# Nanobody mutations at the surface of a DUF4440 domain-containing protein

A tryptophan on a β-strand was the most distinctive residue of the site on the target, a DUF4440 domain-containing protein. The site also included a helical stretch and glycine-rich loops. All structures and outcomes here came from computed predictions of the interface, not from measurements.

Target sequence: MKAKILGLFLLTMIVQSSYAQQPPTETIKTSTNKSPEQKEIINLSKQKWDWMADKNVDSLNVLFDDKCMFTHMGGTWGKTPELATIKSGGIWYKKAEVYSVSVNLFNNNNTAILLNDIDLVAVVGGREVTNPFMVTEVYIKENGKWKMAQLTFSHLMRSVKMKNHDSNNNTQ

Starting nanobody (VHH): QVQLVETGGGLVQPGGSLRLSCTASGFTFKLFVMTWYRQAPGKQRELVAVITNGDGDTNYTDSVRGRFTISRDNTKNMVYLQMNSLKPEDTAVYYCNVVFLGSWGQGTQVTVSS

Computed backbone of the complex, before any changes:
């Protein structure tokens, strides 16, 4: 019975060694080191939310690719209906509270996929609602300039984190 | 529930005119942007025209600009598409739609041929 204790100790040592080898340099780089392209996309996304809140369709028209598609809980449509709806307030993206952002680069840094975890205050058909979303934004670089090619809202199961708002999750 | 019913399609000669109507129900019509789309055989559905809530601003796809006119009547919950100077290329099923509420009707067939 005494030999079994030594064998169990060796197995525990091997398992701990495997998980203890994660490099601390990767954690430091992940927390502080974004590429210039990633920083640019993060800034464009922040500006886009501000322009949508301000109904600045002139700036949004420059940002949105002519083939840009918009997917919401209520459907999918193109750039022209989206700009029309923002301008008129048919959908007002009143405030996006962004809690986290990630950016992945593809195609030799000519394509970016940004994810942002948000609470969105929107006015739709005259009714104000607040909902939690994971929002996907796809950017393509054309002639040295970033254009947004897709905006997609995925409704989250989490509660709204934004303070002083009713969690009005009417998804009609 | 949102319902959209398109009417007014038919067979017309090139250069002719048609007026399409869309009856909307199940939502506060005056508060939403309204659209017309069309789908020709073997093609994807494409935007034709947009009319905003409020001021009723309009926009059109380039191929119909100057020939088609979108309008709305908020007292009757109606959207219209006046189609003038019709071409064979305008042959399609026409659908009205409401931005965000995503419902589609059966559409109305427009056929332009001699």
């Amino acid at each position: 019975m005494k030999a079994k204790i030594l064998g169990l100790f060796l197995l525990t040592m091997i398992v701990q060694s495997s998980y203890a080898q994660q490099p601390p340099t990767e954690t430091i780089k992940t927390s502080t080191n974004k590429s210039p392209e990633q920083k640019e996309i993060i800034n464009l996304s922040k500006q886009k939310w501000d322009w949508m809140a301000d109904k600045n369709v002139d700036s949004l028209n420059v940002l949105f690719d002519d083939k840009c598609m918009f997917t919401h809980m209520g459907g999918t449509w193109g750039k022209t209906p989206e700009l029309a709806t923002i301008k008129s307030g048919g959908i007002w993206y009143k405030k996006a509270e962004v809690y986290s952002v990630s950016v992945n680069l593809f195609n030799n840094n000519n394509t970016a996929i940004l994810l942002n975890d948000i609470d969105l205050v929107a006015v739709v058909g005259g009714r104000e609602v607040t909902n939690p979303f994971m929002v996907t934004e796809v950017y393509i670089k054309e002639n040295g300039k970033w254009k947004m090619a897709q905006l997609t809202f995925s409704h989250l199961m989490r509660s709204v984190k934004m303070k002083n708002h009713d969690s009005n999750n009417n998804t009609q | 529930q949102v319902q959209l019913v398109e009417t007014g399609g038919g067979l017309v000669q090139p250069g002719g005119s048609l007026r399409l109507s869309c009856t909307a129900s199940g939502f506060t019509f005056k508060l939403f942007v309204m659209t017309w789309y069309r789908q020709a055989p073997g093609k994807q559905r494409e935007l034709v025209a947009v009319i905003t809530n409020g001021d009723g601003d309009t926009n059109y796809t380039d191929s119909v600009r100057g020939r088609f006119t979108i309008s709305r009547d908020n007292t009757k919950n109606m959207v219209y598409l006046q189609m003038n100077s019709l071409k064979p290329e305008d042959t399609a099923v026409y659908y009205c739609n409401v931005v965000f509420l995503g419902s589609w009707g059966q559409g109305t067939q427009v056929t332009v041929s001699s």

Residues were numbered sequentially along each chain, not by an antibody scheme. In the starting model, the binder's CDR1 lay against target G125, while CDR2 and framework residue L47 followed the target helix from T80 to S88. CDR3 covered the tryptophan, target W77. Each step mutated the best design so far, called the parent.

## The tryptophan patch and the helix beside it

Step 1 introduced L31I/F100R. Binder L31 in CDR1 had rested on target G125, and F100 in CDR3 on target H72, W77, I91 and V124. In this variant, predicted recognition of the target was far poorer than in the parent. No reliable pose emerged. A charged arginine probably suited this largely nonpolar patch badly, although L31I may also have contributed.

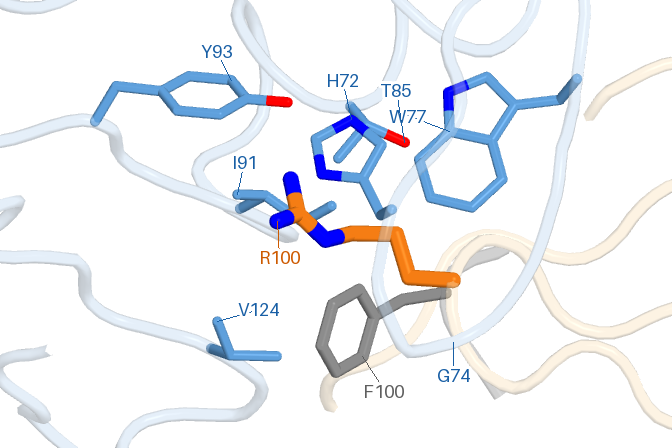
F100R laid onto the parent's pose near target H72, W77, I91 and V124, with the old side chain gray, the new one orange and target residues blue. Only one of the repeated predictions is pictured each time, with dashes for its possible hydrogen bonds; the discussion ignores those that don't recur across predictions.

Step 2 made N59F in CDR2, where the asparagine had touched target T80. Judged against the parent, N59F conferred greatly diminished predicted binding. The ring lay against target T80 and P81, contacts that did not themselves explain the loss.

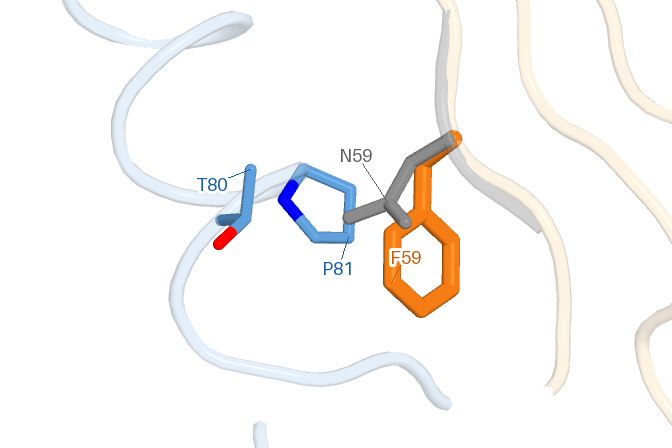
N59F beside target T80 and P81, with the parent laid onto the variant's pose.

Step 3 examined F32L/F100L, replacing the binder rings that met target G125 and the W77 patch, respectively. Modelled binding was sharply diminished by the pair, and the binder could not be placed with confidence. Leucine is hydrophobic but lacks a broad, flat face, which may have mattered at either position.

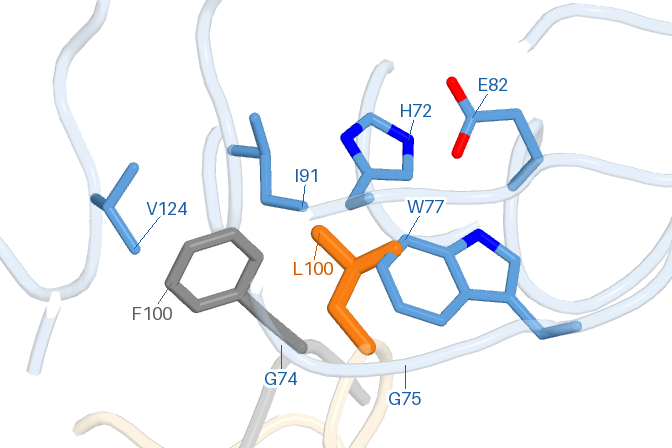
F100L laid onto the parent's pose among target H72, W77, I91 and V124.

## CDR1 and the polar contacts of CDR2

Step 4 evaluated T28I/N53L. Binder T28 had made no consistent contact, whereas N53 had formed a hydrogen bond to target S88. This binder was predicted to bind far more weakly than the parent, and its position was uncertain. Leucine could not keep the side-chain hydrogen bond, but that loss could not be separated from its shape or from T28I.

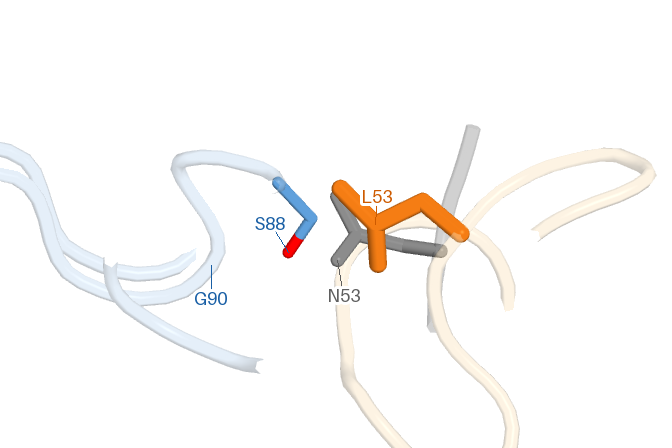
N53L laid onto the parent's pose near target S88 and G90.

Step 5 introduced L31T/L101T. Binder L31 had contacted target G125, and L101 in CDR3 had only grazed target G74. In this variant, computed recognition was much poorer than in the parent. The model gave no dependable arrangement. The shorter, more polar threonines may have covered these glycines less well.

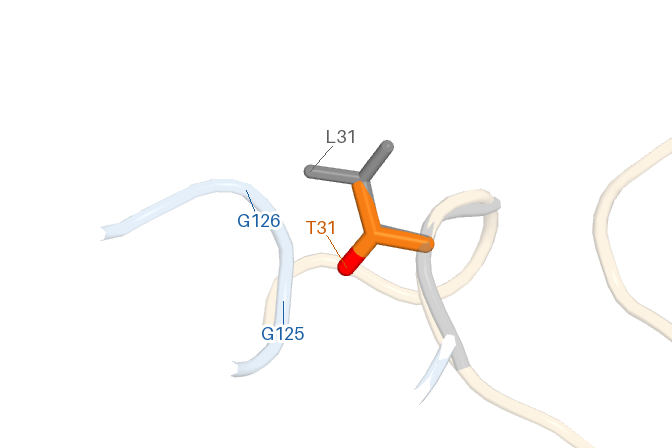
L31T laid onto the parent's pose beside target G125 and G126.

Step 6 made L31F/D57N, altering the leucine on target G125 and the CDR2 aspartate that had formed a salt bridge with target K87. Judged against the parent, the pair conferred much weaker predicted binding. No pose was well defined. Loss of the negative charge was one plausible cause, and a rigid ring at binder position 31 another.

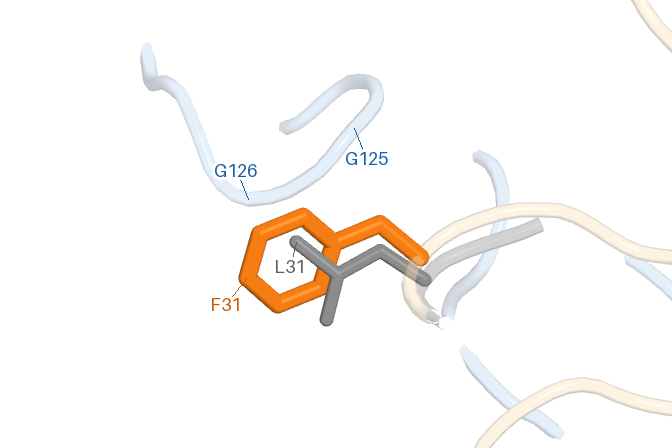
L31F beside target G125 and G126.

## CDR3 over the tryptophan

Step 7 examined V99I/F100P. Binder V99 had touched target W77 and T85, next to F100 on target H72, W77, I91 and V124. Predicted binding was enhanced by the pair, and this variant became the parent. I99 kept the valine's contacts and also reached target P81, while P100 gave up H72 but retained the rest of the patch. Isoleucine's extra carbon may have filled space beside the helix, and proline may have stiffened the loop while supplying a nonpolar ring. Neither mutation was tested alone.

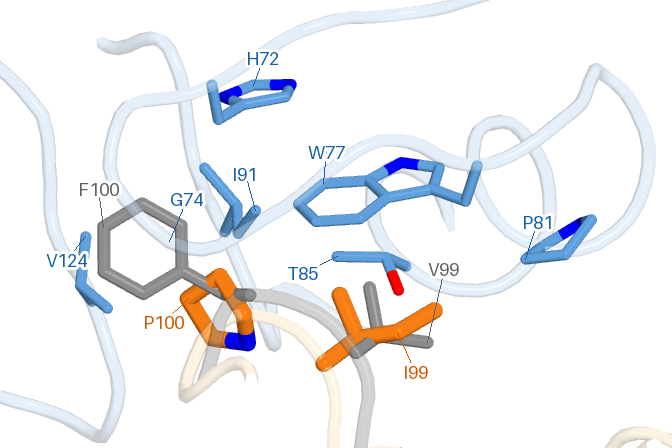
V99I/F100P with target H72, W77, P81, T85, I91 and V124.

## The glycine loops and the helix face

Step 8 evaluated L31I/N53A, at the binder's contact with target G125 and its hydrogen bond to target S88. This binder was expected to bind far more weakly than the new parent. It found no trustworthy pose. Alanine removed the hydrogen-bonding group and offered little surface in return, while isoleucine, which branches close to the backbone, may have fitted position 31 poorly.

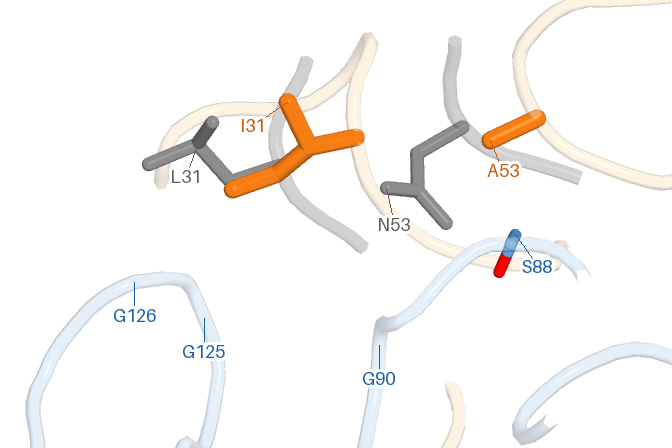
L31I/N53A with target S88, G90, G125 and G126.

Step 9 introduced F32V/V50I. Binder F32 had lain on target G125, and V50 in CDR2 on target P81. In this variant, predicted recognition was far poorer than in the parent. I50 spread across target T80, P81 and A84, but V32 made no lasting contact and binder N59 lost target T80. Valine was probably too short to replace the ring, and the larger I50 may have displaced N59.

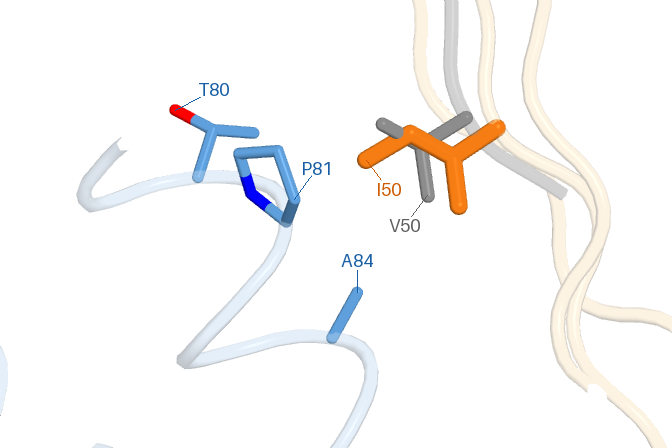
V50I against target T80, P81 and A84.

Step 10 made N53S/D57L, replacing the binder's polar partners for target S88 and K87. Judged against the parent, these mutations conferred greatly diminished binding in the model. The binder's placement was unresolved. Leucine could not pair with the lysine's charge, and serine may have been too short to reach S88.

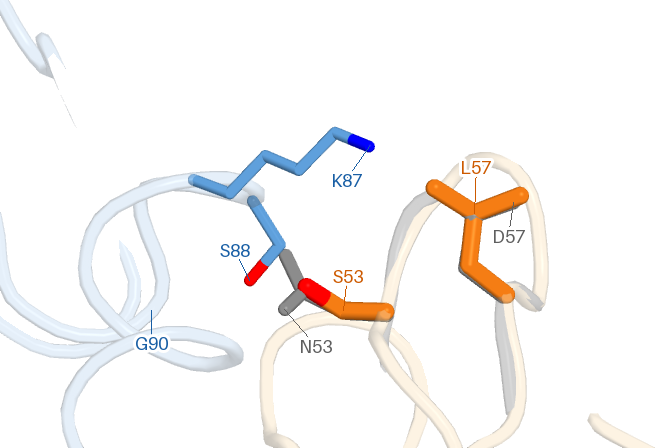
N53S/D57L laid onto the parent's pose near target K87, S88 and G90.

Step 11 examined L31I/N53I, again changing the leucine on target G125 and the asparagine bonded to target S88. Computed binding was severely diminished by the pair. Without a reliable pose, the contacts could not show which isoleucine was poorly accommodated.

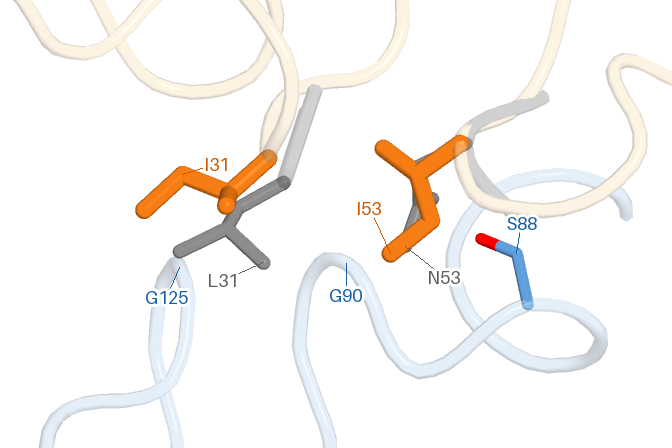
L31I/N53I with target S88, G90 and G125.

Step 12 evaluated I99T alone, at a CDR3 residue that had touched target W77, P81 and T85. This binder was predicted to bind much more weakly than the parent, and no convincing complex formed in the model. Threonine resembles the original valine in shape but carries a hydroxyl, so the result suggested that the space beside the target's tryptophan and proline favored a nonpolar side chain.

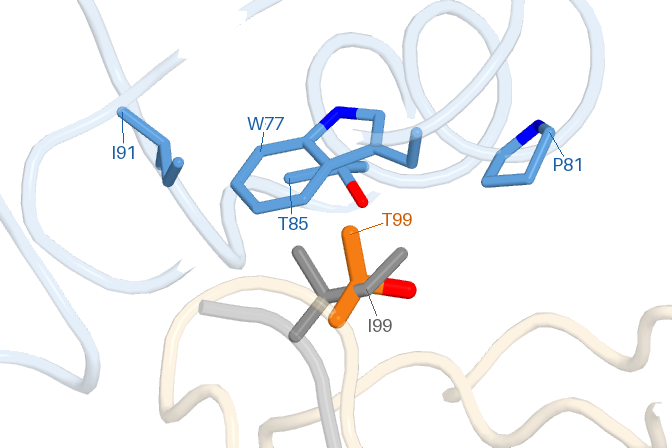
I99T among target W77, P81, T85 and I91.

Step 13 introduced L31M/N53I, where the parent still had leucine against target G125 and asparagine bonded to target S88. In this variant, predicted recognition was improved over the parent, and both mutations were carried forward. M31 stayed on G125, and I53 packed against S88 in place of the hydrogen bond, which was therefore dispensable here.

This variant differed from that of step 11 only at binder position 31, so methionine was clearly favored over isoleucine there. Its flexible, unbranched chain may have settled more easily against the glycine loop. How much each mutation added over the parent remained unknown.

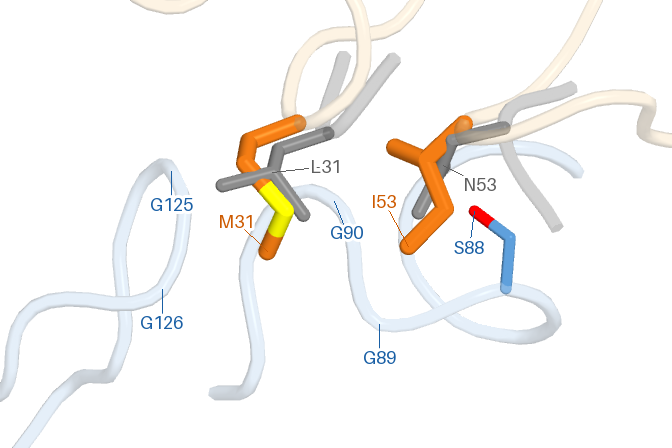
L31M/N53I with target S88, G89, G90, G125 and G126.

## The CDR3 edge and the ends of the helix

Step 14 made I99L/G102S. In the current parent, binder I99 had rested on target W77 alone, and G102 had formed a backbone-to-backbone hydrogen bond with target G74. Judged against the parent, the pair conferred far weaker predicted binding. L99 touched target W77 and P81, S102 bonded to the G74 backbone, and binder D57 regained a salt bridge to target K87 that the parent had lacked. These contacts did not account for the decline. Altered branching at position 99 or the loss of glycine's backbone freedom may have strained CDR3.

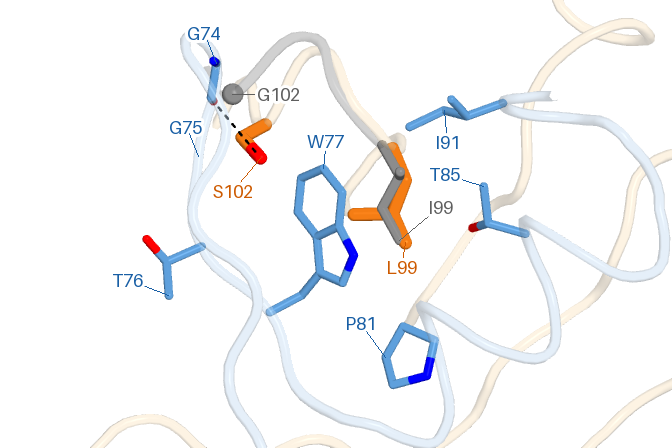
I99L/G102S with target G74, G75, W77 and P81.

Step 15 examined I53L/L101W. Binder I53 had lain against target S88, and L101 had only brushed target G74. Predicted binding was diminished by the pair, though less severely than in step 14. L53 still met S88, and W101 remained at the fringe of G74 despite its size. Binder P100 gained a backbone hydrogen bond to target G75 but lost target I91, suggesting that the bulky tryptophan had shifted CDR3. A cost from I53L could not be excluded.

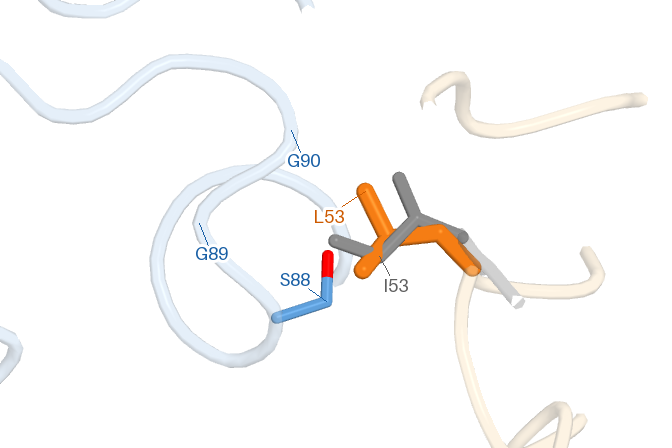
I53L beside target S88, G89 and G90.

Step 16 evaluated D57K, at an aspartate that made only marginal contact with target K87 in the parent. This binder was expected to bind far more weakly than the parent. Its pose could not be established. Repulsion between the two lysines was a likely reason, since charges interact even without close contact.

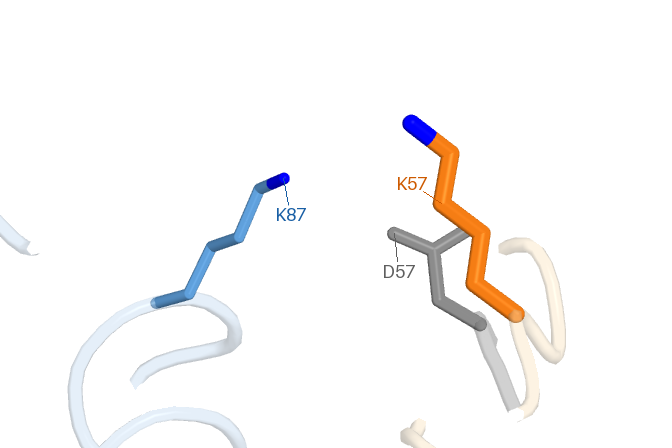
D57K near target K87.

Step 17 introduced N59F into the parent from step 13, in which the asparagine still touched target T80. In this variant, predicted recognition was improved over the parent, and the mutation was kept. F59 lay on target T80 and A84, whereas in step 2 it had met T80 and P81 and fared far worse than the starting design. The intervening mutations may have adjusted how the binder sat, letting the ring cover the alanine's methyl group one helical turn from T80.

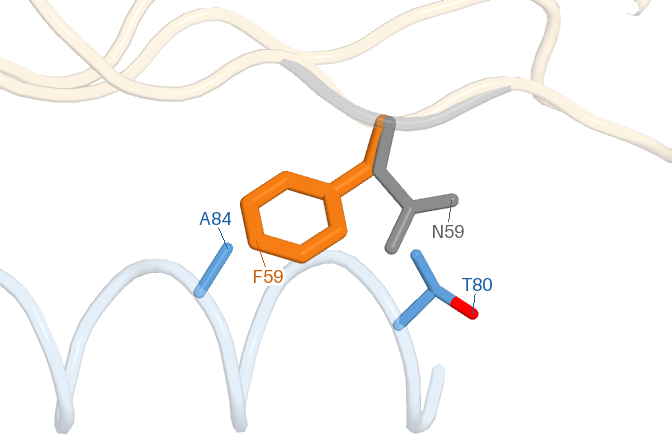
N59F against target T80 and A84.

## The interface as a whole

The best design carried L31M/N53I/N59F/V99I/F100P. Its interface was modelled with confidence, and its predicted binding was far better than that of the starting nanobody.

Final sequence: QVQLVETGGGLVQPGGSLRLSCTASGFTFKMFVMTWYRQAPGKQRELVAVITIGDGDTFYTDSVRGRFTISRDNTKNMVYLQMNSLKPEDTAVYYCNVIPLGSWGQGTQVTVSS

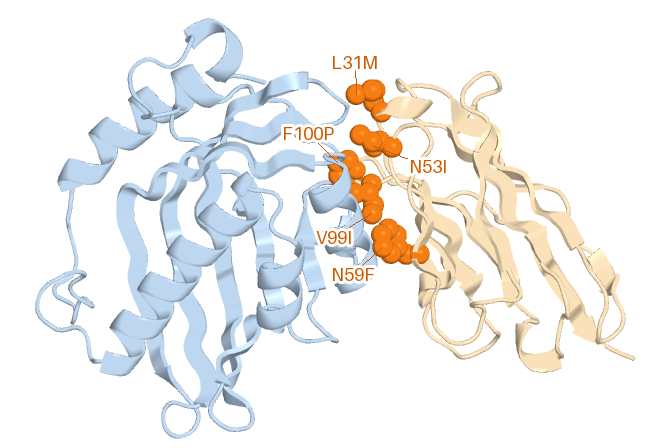
The final complex, with the target pale blue, the binder pale orange and side chains that differ from the start shown as orange spheres.

The predictions favored compact, nonpolar CDR3 residues over target W77. Binder I99 also reached target P81, P100 covered target I91 and V124, and G102 bonded through its backbone to target G74. At target G125, they favored a flexible methionine at binder position 31 beside the aromatic F32.

Along the target helix, the preferred surface was mostly hydrophobic. Binder V33, L47, V50 and T52 remained from the start, with I53 on target S88 and F59 on target T80 and A84. F59 helped only once the other retained mutations were present. An acidic residue remained the preferred choice at binder position 57, near target K87.

The clearest things to avoid, by these predictions, were a positive charge at binder position 57, polar threonine at 99 and isoleucine at 31. Smaller residues at 32, arginine or leucine at 100, and replacements at 101 or 102 also appeared only in poorer designs, but each came with a second mutation, so the evidence against them was less direct.